# Nanobody designs against a Bacteroidaceae RNA polymerase sigma-70 factor

Target, the sigma-70 factor or possibly one domain of it: MFKTSELEELFKENYDALCMFSMHYVEGFEAAEDIVMDSFSKLYEKVSAGEKIVSPKLYLYQMTKNASIDYVRKKLNLSPIVWRVPSGCLKPRWMS

Starting nanobody, numbered sequentially along the chain: EVQLVESGGGLVQAGGSLRLSCVASGITSSFNVLAWYRQPPGNERDWVATIFLRAQILADSVKGRFTVSRDNAKNTLYLQMNSLEPEDTATYYCWDRRRKIWGQGTLVTVSS

Predicted structure:
């Protein structure tokens, strides 16, 4: 059974690499850190609930990739033009 | 109900040390990811350190000077700050990632 002590080693060994991996998708180290830490939190919850995780490292990379892509999609879809427009400008109609 | 309460901030001379505390109340199973952030006056909140279980990761700007530790019996996260510099002046916040909760902050002022 995968144990919480093994999660500590995974964190120490993979945190930097997962952040760098996430940064292929997201801009800014803080966003990458948030995504990576959420992935570790979810893995911890699954392990604590007794779920068997066969390949924890692969699982972390999959979660991190999916969350990174979701982050970028939400950021772009919400307001790609609003970013660059002064307050008071209307959102583009195709975004409603 | 979960609350995070920071303490230990204050005025200190450059080169000095402080230890900040973050007490988590309301939940005994908040064994998750906790972090320290800081907000320098007039600036955005910056990441300082994260603790996951007993493992810690620190921002490059504080490596070798700051240490994070946790006392699970007291539900308390600590930030030991040594060799303080004026650039460390900020309000320091505790962050519970699982619950998306910030503490109220504790002000650290480092005088030259």
């Amino acid at each position: 059974m995968f144990k919480t002590s093994e999660l500590e080693e995974l964190f120490k060994e993979n945190y930097d690499a997962l952040c760098m991996f996430s940064m292929h998708y997201v801009e800014g180290f803080e966003a990458a850190e948030d995504i990576v830490m959420d992935s570790f939190s979810k893995l911890y919850e699954k392990v604590s609930a007794g779920e068997k995780i066969v390949s924890p490292k692969l699982y972390l990379y999959q979660m991190t990739k999916n969350a990174s892509i979701d982050y970028v999609r939400k950021k772009l879809n919400l307001s790609p033009i609003v970013w660059r427009v002064p307050s008071g400008c209307l959102k583009p109609r195709w975004m409603s | 109900e979960v609350q995070l309460v920071e303490s230990g901030g204050g005025l200190v001379q450059a080169g000095g040390s402080l230890r900040l505390s973050c007490v988590a109340s309301g939940i005994t199973s908040s064994f998750n990811v906790l972090a320290w952030y800081r907000q320098p006056p007039g600036n955005e909140r910056d990441w300082v350190a994260t603790i996951f279980l007993r493992a810690q990761i620190l921002a490059d700007s504080v490596k070798g000077r700051f240490t994070v530790s946790r006392d699970n019996a007291k539900n308390t996260l600590y930030l030991q700050m040594n060799s303080l510099e004026p650039e460390d002046t900020a309000t320091y916040y505790c962050w519970d990632r699982r619950r998306k909760i910030w503490g109220q902050g504790t002000l650290v002022t480092v005088s030259s």

All structures and binding effects here were computed, not measured, and may be mistaken.

## Leu53Phe

The first design enlarged Leu53 in CDR2. The starting binder had no reliable placement on the target, so no contacts could be assigned. With Leu53Phe, predicted affinity fell. The placement stayed uncertain, leaving the drop unexplained, and the change was discarded.

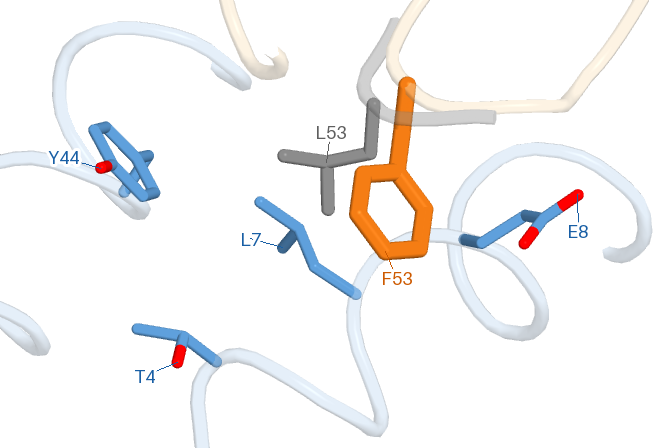
Leu53Phe with target Thr4, Leu7, Glu8 and Tyr44; close-ups show old side chains gray, new ones orange and target residues blue. The close-ups each come from a single predicted structure, whose polar contacts are dashed; the text counts only contacts that most of the models share.

## Phe31Asn and Ile57Arg

Phe31 in CDR1 and Ile57 in CDR2, neither with known contacts, became polar. Carrying both changes, the binder improved in predicted binding and became the working design. Asn31 found no lasting partner, while Arg57 lay against target Phe11 and Tyr15, hydrogen-bonded to Tyr15 and formed a salt bridge with Glu33. Arginine plausibly suited this aromatic and acidic patch, though neither change was tested alone.

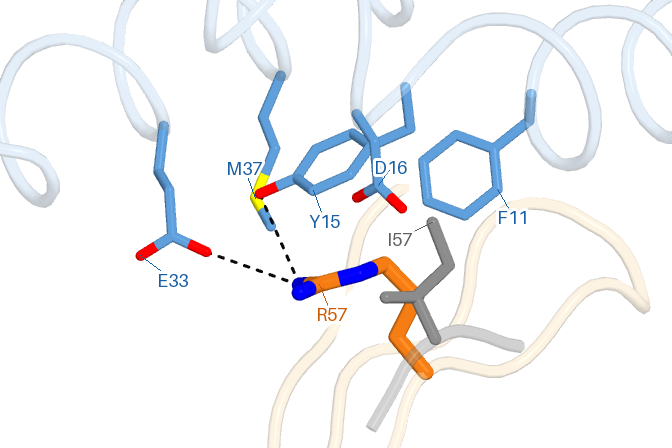
Ile57Arg with target Phe11, Tyr15 and Glu33.

## Val33Ile, Arg97His and Arg99Asn

Val33 in CDR1 touched target Met37. In CDR3, Arg97 touched Met37 and paired with Asp34, while Arg99 had no stable contact. The binder bearing all three changes engaged the target far more tightly in the model and became the working design.

Ile33 stayed on Met37, Asn99 remained unengaged, and His97 touched Asp34 and Met37 while hydrogen-bonding to Asp38. Binder Leu53 reached target Thr4, although some other CDR2 contacts disappeared. A shorter polar residue may have fitted position 97 better, but the credit belonged to the set.

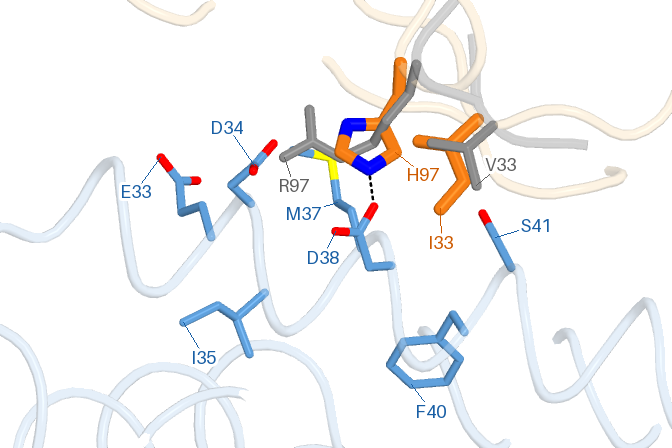
Arg97His and Val33Ile with target Asp34, Met37 and Asp38.

## Leu53Tyr and Arg54Ser

In CDR2, Leu53 nestled against target Thr4, Leu7, Glu8 and Tyr44, and the Arg54 backbone hydrogen-bonded to Glu8. What these changes produced was much weaker predicted binding, and they were dropped. The binder could no longer be placed reliably. Tyrosine may have been too bulky for leucine's niche, though serine could also have contributed.

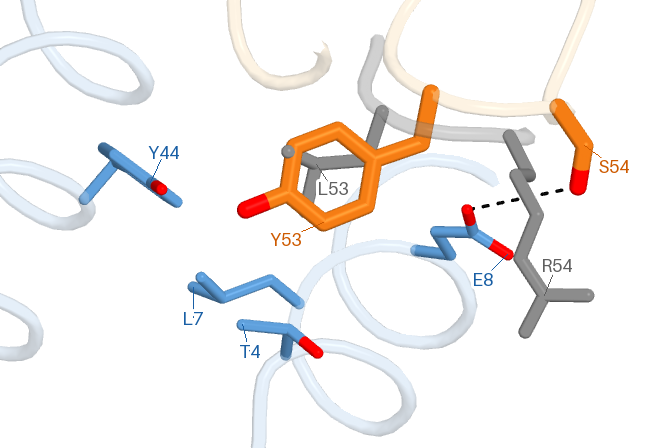
Leu53Tyr and Arg54Ser with target Thr4, Leu7, Glu8 and Tyr44.

## Arg54Ser and Arg98Lys

Arg54 held target Glu8 through its backbone, and Arg98 in CDR3 grazed target Glu45. Here the changes kept predicted binding about steady and were not adopted. In a shifted pose, Ser54 kept the backbone bond and added another hydrogen bond to Glu8, while Lys98 formed a salt bridge with Glu45. Serine's apparent acceptability pointed to Tyr53 as the previous design's problem.

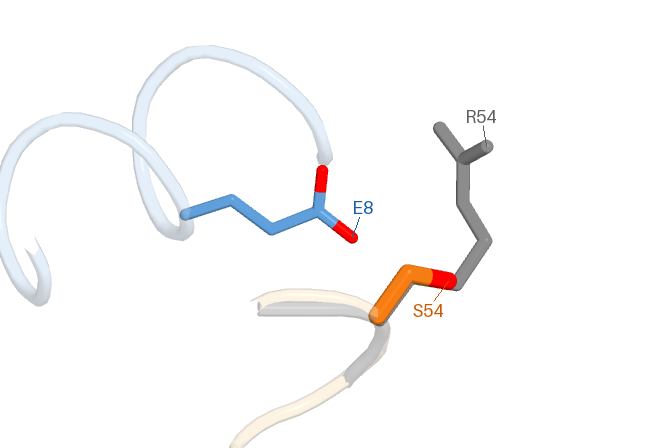
Arg54Ser with target Glu8, the old binder overlaid on the new pose.

## Arg54Pro

Proline replaced Arg54, whose backbone bonded to target Glu8. With this change, predicted affinity fell sharply, so Arg54 stayed. No dependable pose emerged. Proline lacks an amide hydrogen and restricts the backbone, so it probably broke the bond that arginine and serine both made, or distorted the loop.

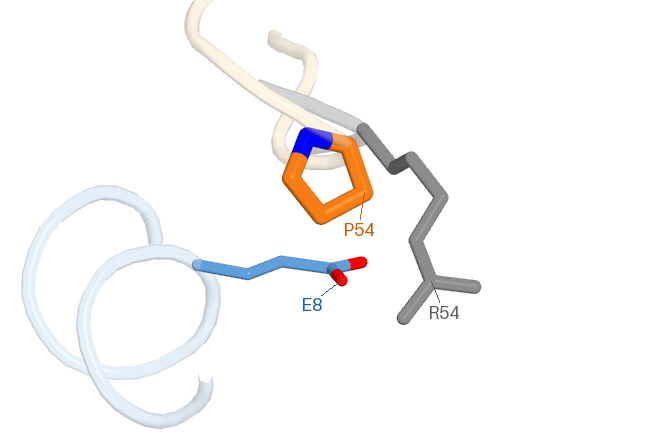
Arg54Pro with target Glu8.

## Ser30Gly and Leu34Ser

Neither Ser30 nor Leu34, both in CDR1, touched the target consistently. Carrying the smaller residues, the binder was greatly improved in predicted binding and became the working design.

Gly30 made no lasting contact and Ser34 only brushed target Met37. The pose shifted, however, bringing in the framework: binder Tyr37 met target Glu30 and hydrogen-bonded to Glu33, and binder Arg45 formed a salt bridge with Glu30. The benefit was probably indirect, through how the binder sat.

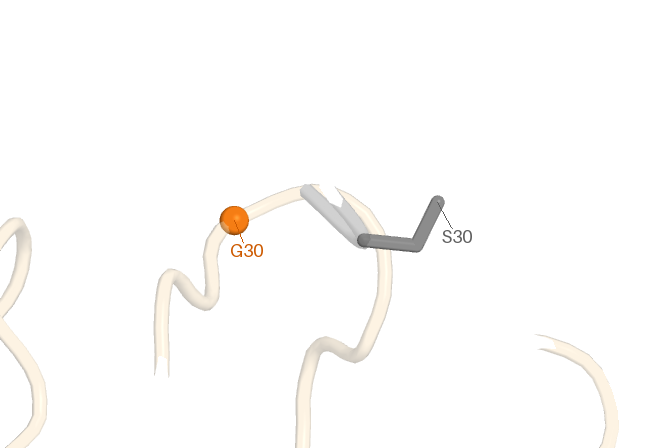
Ser30Gly, the old binder overlaid on the new pose, with no target residue near enough to draw.

## Ala55Arg and Trp95Lys

Ala55 in CDR2 sat against target Glu8, Phe11 and Lys12; Trp95 in CDR3 touched and hydrogen-bonded to Asp34. The binder bearing both basic replacements was predicted to engage less tightly than the working design and was set aside.

Arg55 formed a salt bridge with target Glu9, and Lys95 with Asp34, but Arg55 also approached the positive Lys12. Binder Lys100 lost its salt bridge to Asp38, and Thr50 its bond to Tyr15. Repulsion and disturbed contacts may have outweighed the new pairs.

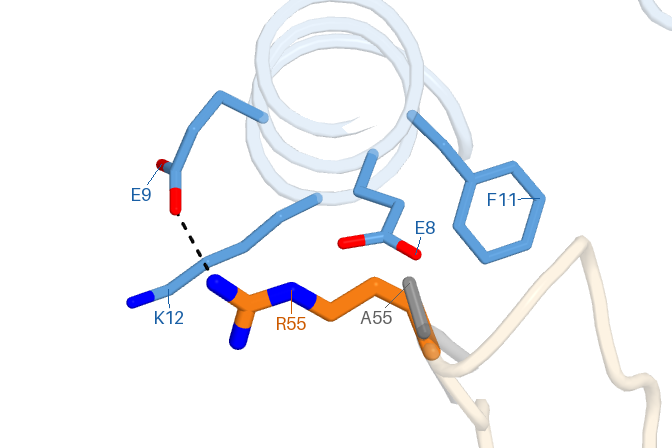
Ala55Arg with target Glu8, Glu9, Phe11 and Lys12.

## Ser34Thr and Trp95Ala

Ser34 skimmed target Met37, and Trp95 held Asp34. What the two changes produced was weaker predicted binding, and neither was kept. Thr34 pressed against Met37, but Ala95 left Asp34 and only grazed target Trp83. The shifted binder gained contacts with target Tyr44 and Trp94 while its Tyr37 lost Glu30 and Glu33. Removing the large indole ring may have unseated it.

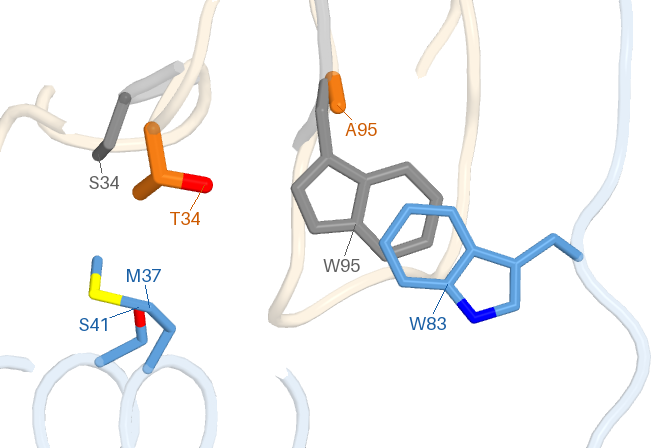
Trp95Ala and Ser34Thr with target Met37 and Trp83, the old binder overlaid on the new pose.

## His97Asn

His97 in CDR3 now hydrogen-bonded to target Glu33 and touched Asp34 and Met37. Here asparagine raised predicted binding and entered the working design. It hydrogen-bonded to Asp38 and to Asp34, including that residue's backbone, while staying against Met37. The compact amide seemed well matched to this acidic helix, enough to offset losing binder Trp47's contact with Glu33 and a salt bridge from Arg54 to Glu8.

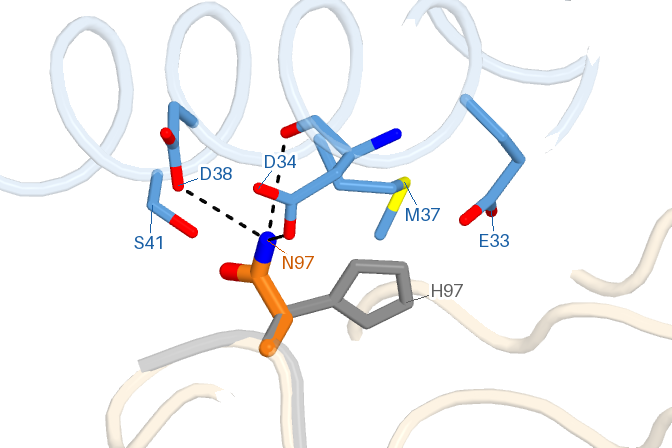
His97Asn with target Glu33, Asp34, Met37 and Asp38.

## Asn97Phe and Lys100Tyr

In CDR3, Asn97 hydrogen-bonded to target Asp34 and Asp38, and Lys100 formed salt bridges with both. With aromatics at these positions, predicted affinity plunged, and the design was rejected. Phe97 merely rested on Met37 and Asp38, and Tyr100 hydrogen-bonded to Asp38. The pose moved, separating binder Tyr37 and Arg45 from target Glu30. The aspartates probably needed the lost donors and positive charge.

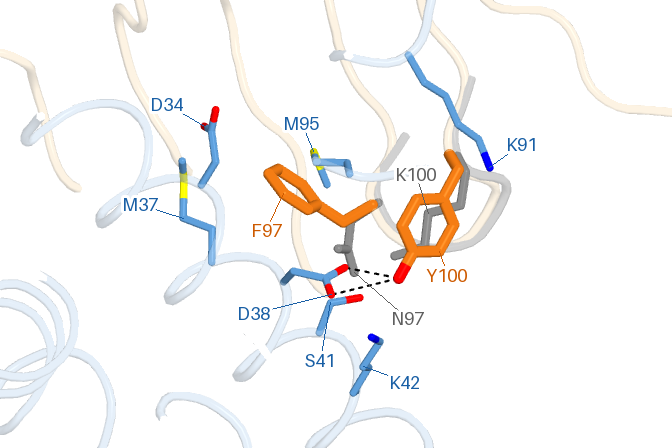
Asn97Phe and Lys100Tyr with target Asp34, Met37 and Asp38, the old binder overlaid on the new pose.

## Ala35Val

Ala35 in CDR1 lightly touched target Glu33. Carrying valine, the binder was essentially unchanged in predicted binding, so alanine stayed. Val35 made fuller contact with Glu33, and binder Trp47 gained a hydrogen bond to target Tyr15, but Tyr37 lost its bond to Glu33. These effects apparently cancelled.

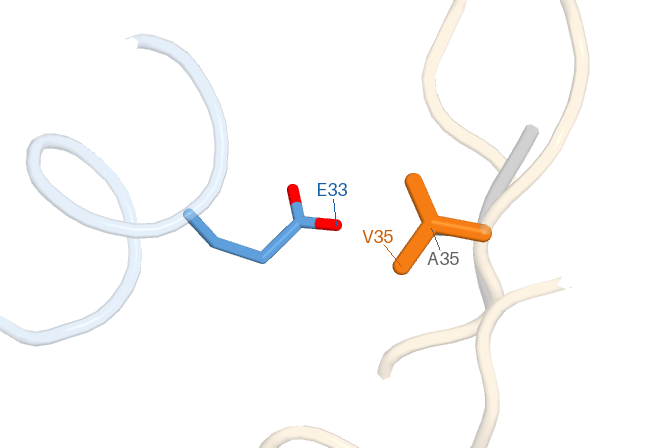
Ala35Val with target Glu33.

## Thr50Val, Trp95Tyr and Asn97Trp

Thr50 in CDR2 hydrogen-bonded to target Tyr15 and Glu33 and touched Met37. Trp95 bonded to Asp34, and Asn97 to Asp34 and Asp38. The binder bearing all three changes was predicted to engage far less tightly and was discarded.

Tyr95 preserved the Asp34 contacts. Val50 touched target Phe11, Tyr15 and Met37, and Trp97 spread from Asp34 to Ser41, but neither hydrogen-bonded. Binder Arg45 also lost Glu30. Extra nonpolar contact seemed a poor substitute for the polar bonds.

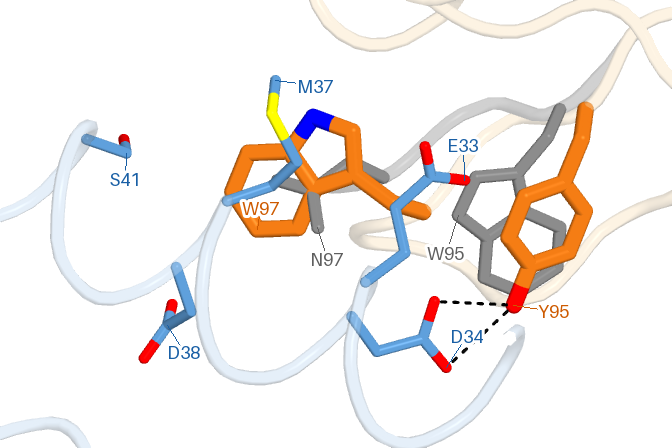
Asn97Trp and Trp95Tyr with target Asp34, Met37, Asp38 and Ser41.

## Phe52Leu and Leu53Thr

Phe52 in CDR2 sat among target Leu7, Phe11, Met37, Phe40 and Tyr44, with Leu53 alongside on Thr4, Leu7, Glu8 and Tyr44. What shrinking both produced was far weaker predicted binding, so neither change was kept. The binder docked differently, with Leu52 on target Asp34, Met37 and Asp38, and Thr53 hydrogen-bonded to Asp34. It had apparently lost its hydrophobic anchor.

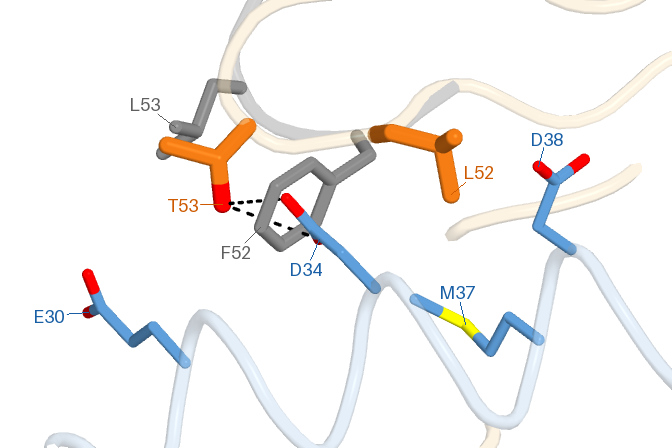
Phe52Leu and Leu53Thr with target Asp34, Met37 and Asp38, the old binder overlaid on the new pose.

## Leu53Ile

Leu53, against target Thr4, Leu7, Glu8 and Tyr44, was exchanged for its isomer. Here the change kept predicted binding roughly level and was not adopted. Ile53 lost only Thr4, suggesting that an aliphatic side chain of this size was sufficient.

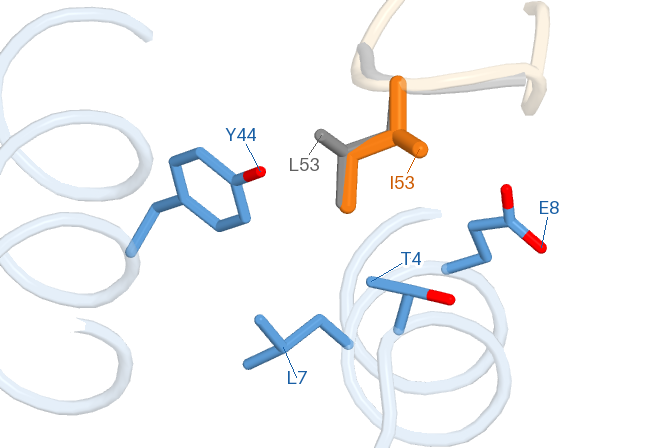
Leu53Ile with target Thr4, Leu7, Glu8 and Tyr44.

## Thr50Tyr and Phe52Gly

Thr50 bonded to target Tyr15 and Glu33, and Phe52 filled the hydrophobic patch around Phe11 and Phe40. With both replaced, predicted affinity dropped steeply, and the working design stood. No credible placement remained. Glycine presumably left the patch empty, and tyrosine may have crowded threonine's site.

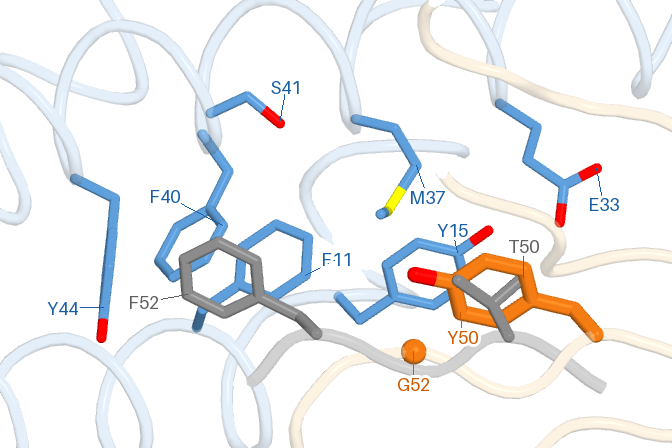
Thr50Tyr and Phe52Gly with target Phe11, Tyr15, Glu33 and Phe40.

## Phe52Leu and Leu53Ile

Phe52 and Leu53 together covered the target surface around Leu7 and Tyr44. Carrying these changes, the binder was severely impaired in predicted binding and was dropped. It again docked elsewhere, with Leu52 on target Asp34 and Asp38, and Ile53 on Glu30 and Asp34. Since Leu53Ile alone had been tolerated, losing the Phe52 ring was the likely cause.

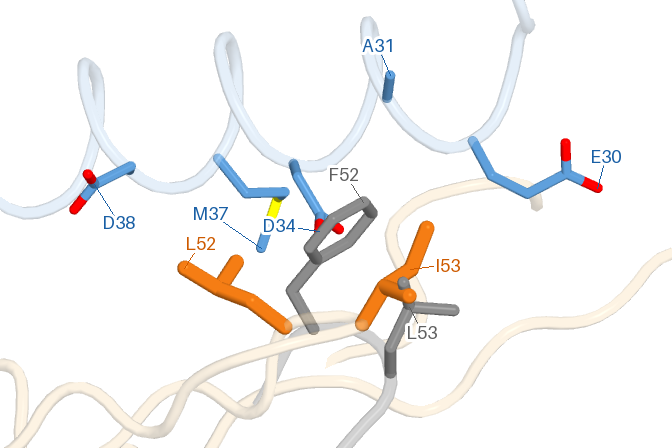
Phe52Leu and Leu53Ile with target Glu30, Asp34 and Asp38, the old binder overlaid on the new pose.

## Leu53Phe and Asn97Glu

Leu53 occupied its niche beside target Leu7 and Tyr44, and Asn97 bonded to Asp34 and Asp38. The binder bearing both changes was expected to engage much less tightly and was not kept. Its position could not be resolved. Glutamate would probably repel the aspartates, and phenylalanine had already fared poorly at position 53, so either could have contributed.

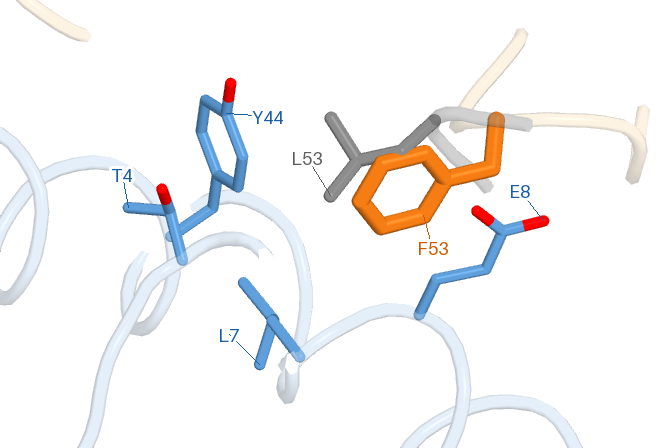
Leu53Phe with target Thr4, Leu7, Glu8 and Tyr44.

## Arg57Tyr

Arg57 lay along target Phe11 and Tyr15, now forming its salt bridge with Asp16. What tyrosine produced was weaker predicted binding, so arginine stayed. Tyr57 touched Phe11, Lys12, Tyr15 and Asp16 but could not pair charges. Binder Thr50 also lost its bond to Glu33, and Phe52 its contact with Met37. The positive charge probably mattered more than broader contact.

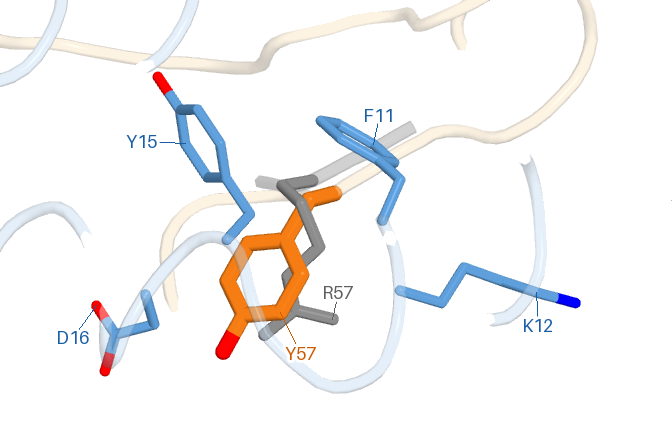
Arg57Tyr with target Phe11, Lys12, Tyr15 and Asp16.

## The best design

The best design carried Ser30Gly, Phe31Asn, Val33Ile, Leu34Ser, Ile57Arg, Arg97Asn (by way of histidine) and Arg99Asn. It was predicted to bind far better than the start, with a confidently modelled interface.

Its sequence: EVQLVESGGGLVQAGGSLRLSCVASGITSGNNISAWYRQPPGNERDWVATIFLRAQRLADSVKGRFTVSRDNAKNTLYLQMNSLEPEDTATYYCWDNRNKIWGQGTLVTVSS

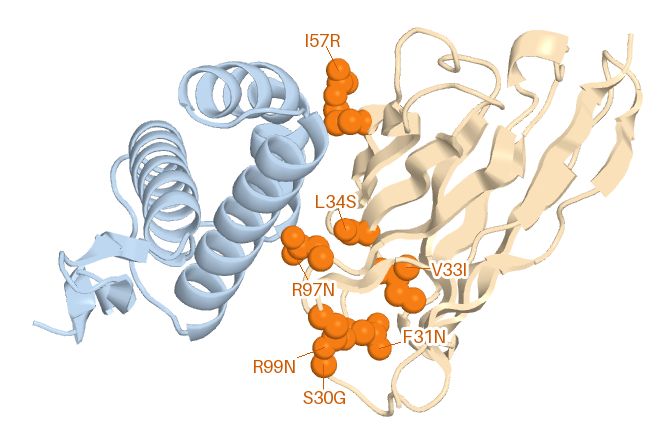
The final complex, target pale blue and binder pale orange, with side chains that differ from the start as orange spheres.

## What this target wants

The predictions favored a hydrophobic CDR2 anchor: Phe52 among target Leu7, Phe11, Met37, Phe40 and Tyr44, with leucine or isoleucine at 53. Around it, the best design had a backbone bond from position 54 to Glu8, a small Ala55, Thr50 bonding to Tyr15 and Glu33, and Arg57 lying across the aromatics to reach Asp16.

The target's acidic helix favored hydrogen-bond donors and positive charge: Trp95, Asn97 and Lys100 at Asp34 and Asp38, and framework Tyr37 and Arg45 at Glu30 and Glu33. Small residues at binder positions 30 and 34 appeared to help indirectly.

The predictions argued against shrinking Phe52, aromatics at 53, proline at 54 and tyrosine at 57. Designs with arginine at 55, lysine or alanine at 95, or aromatic or acidic residues at 97 also fared worse, although those changes were only tested in combination.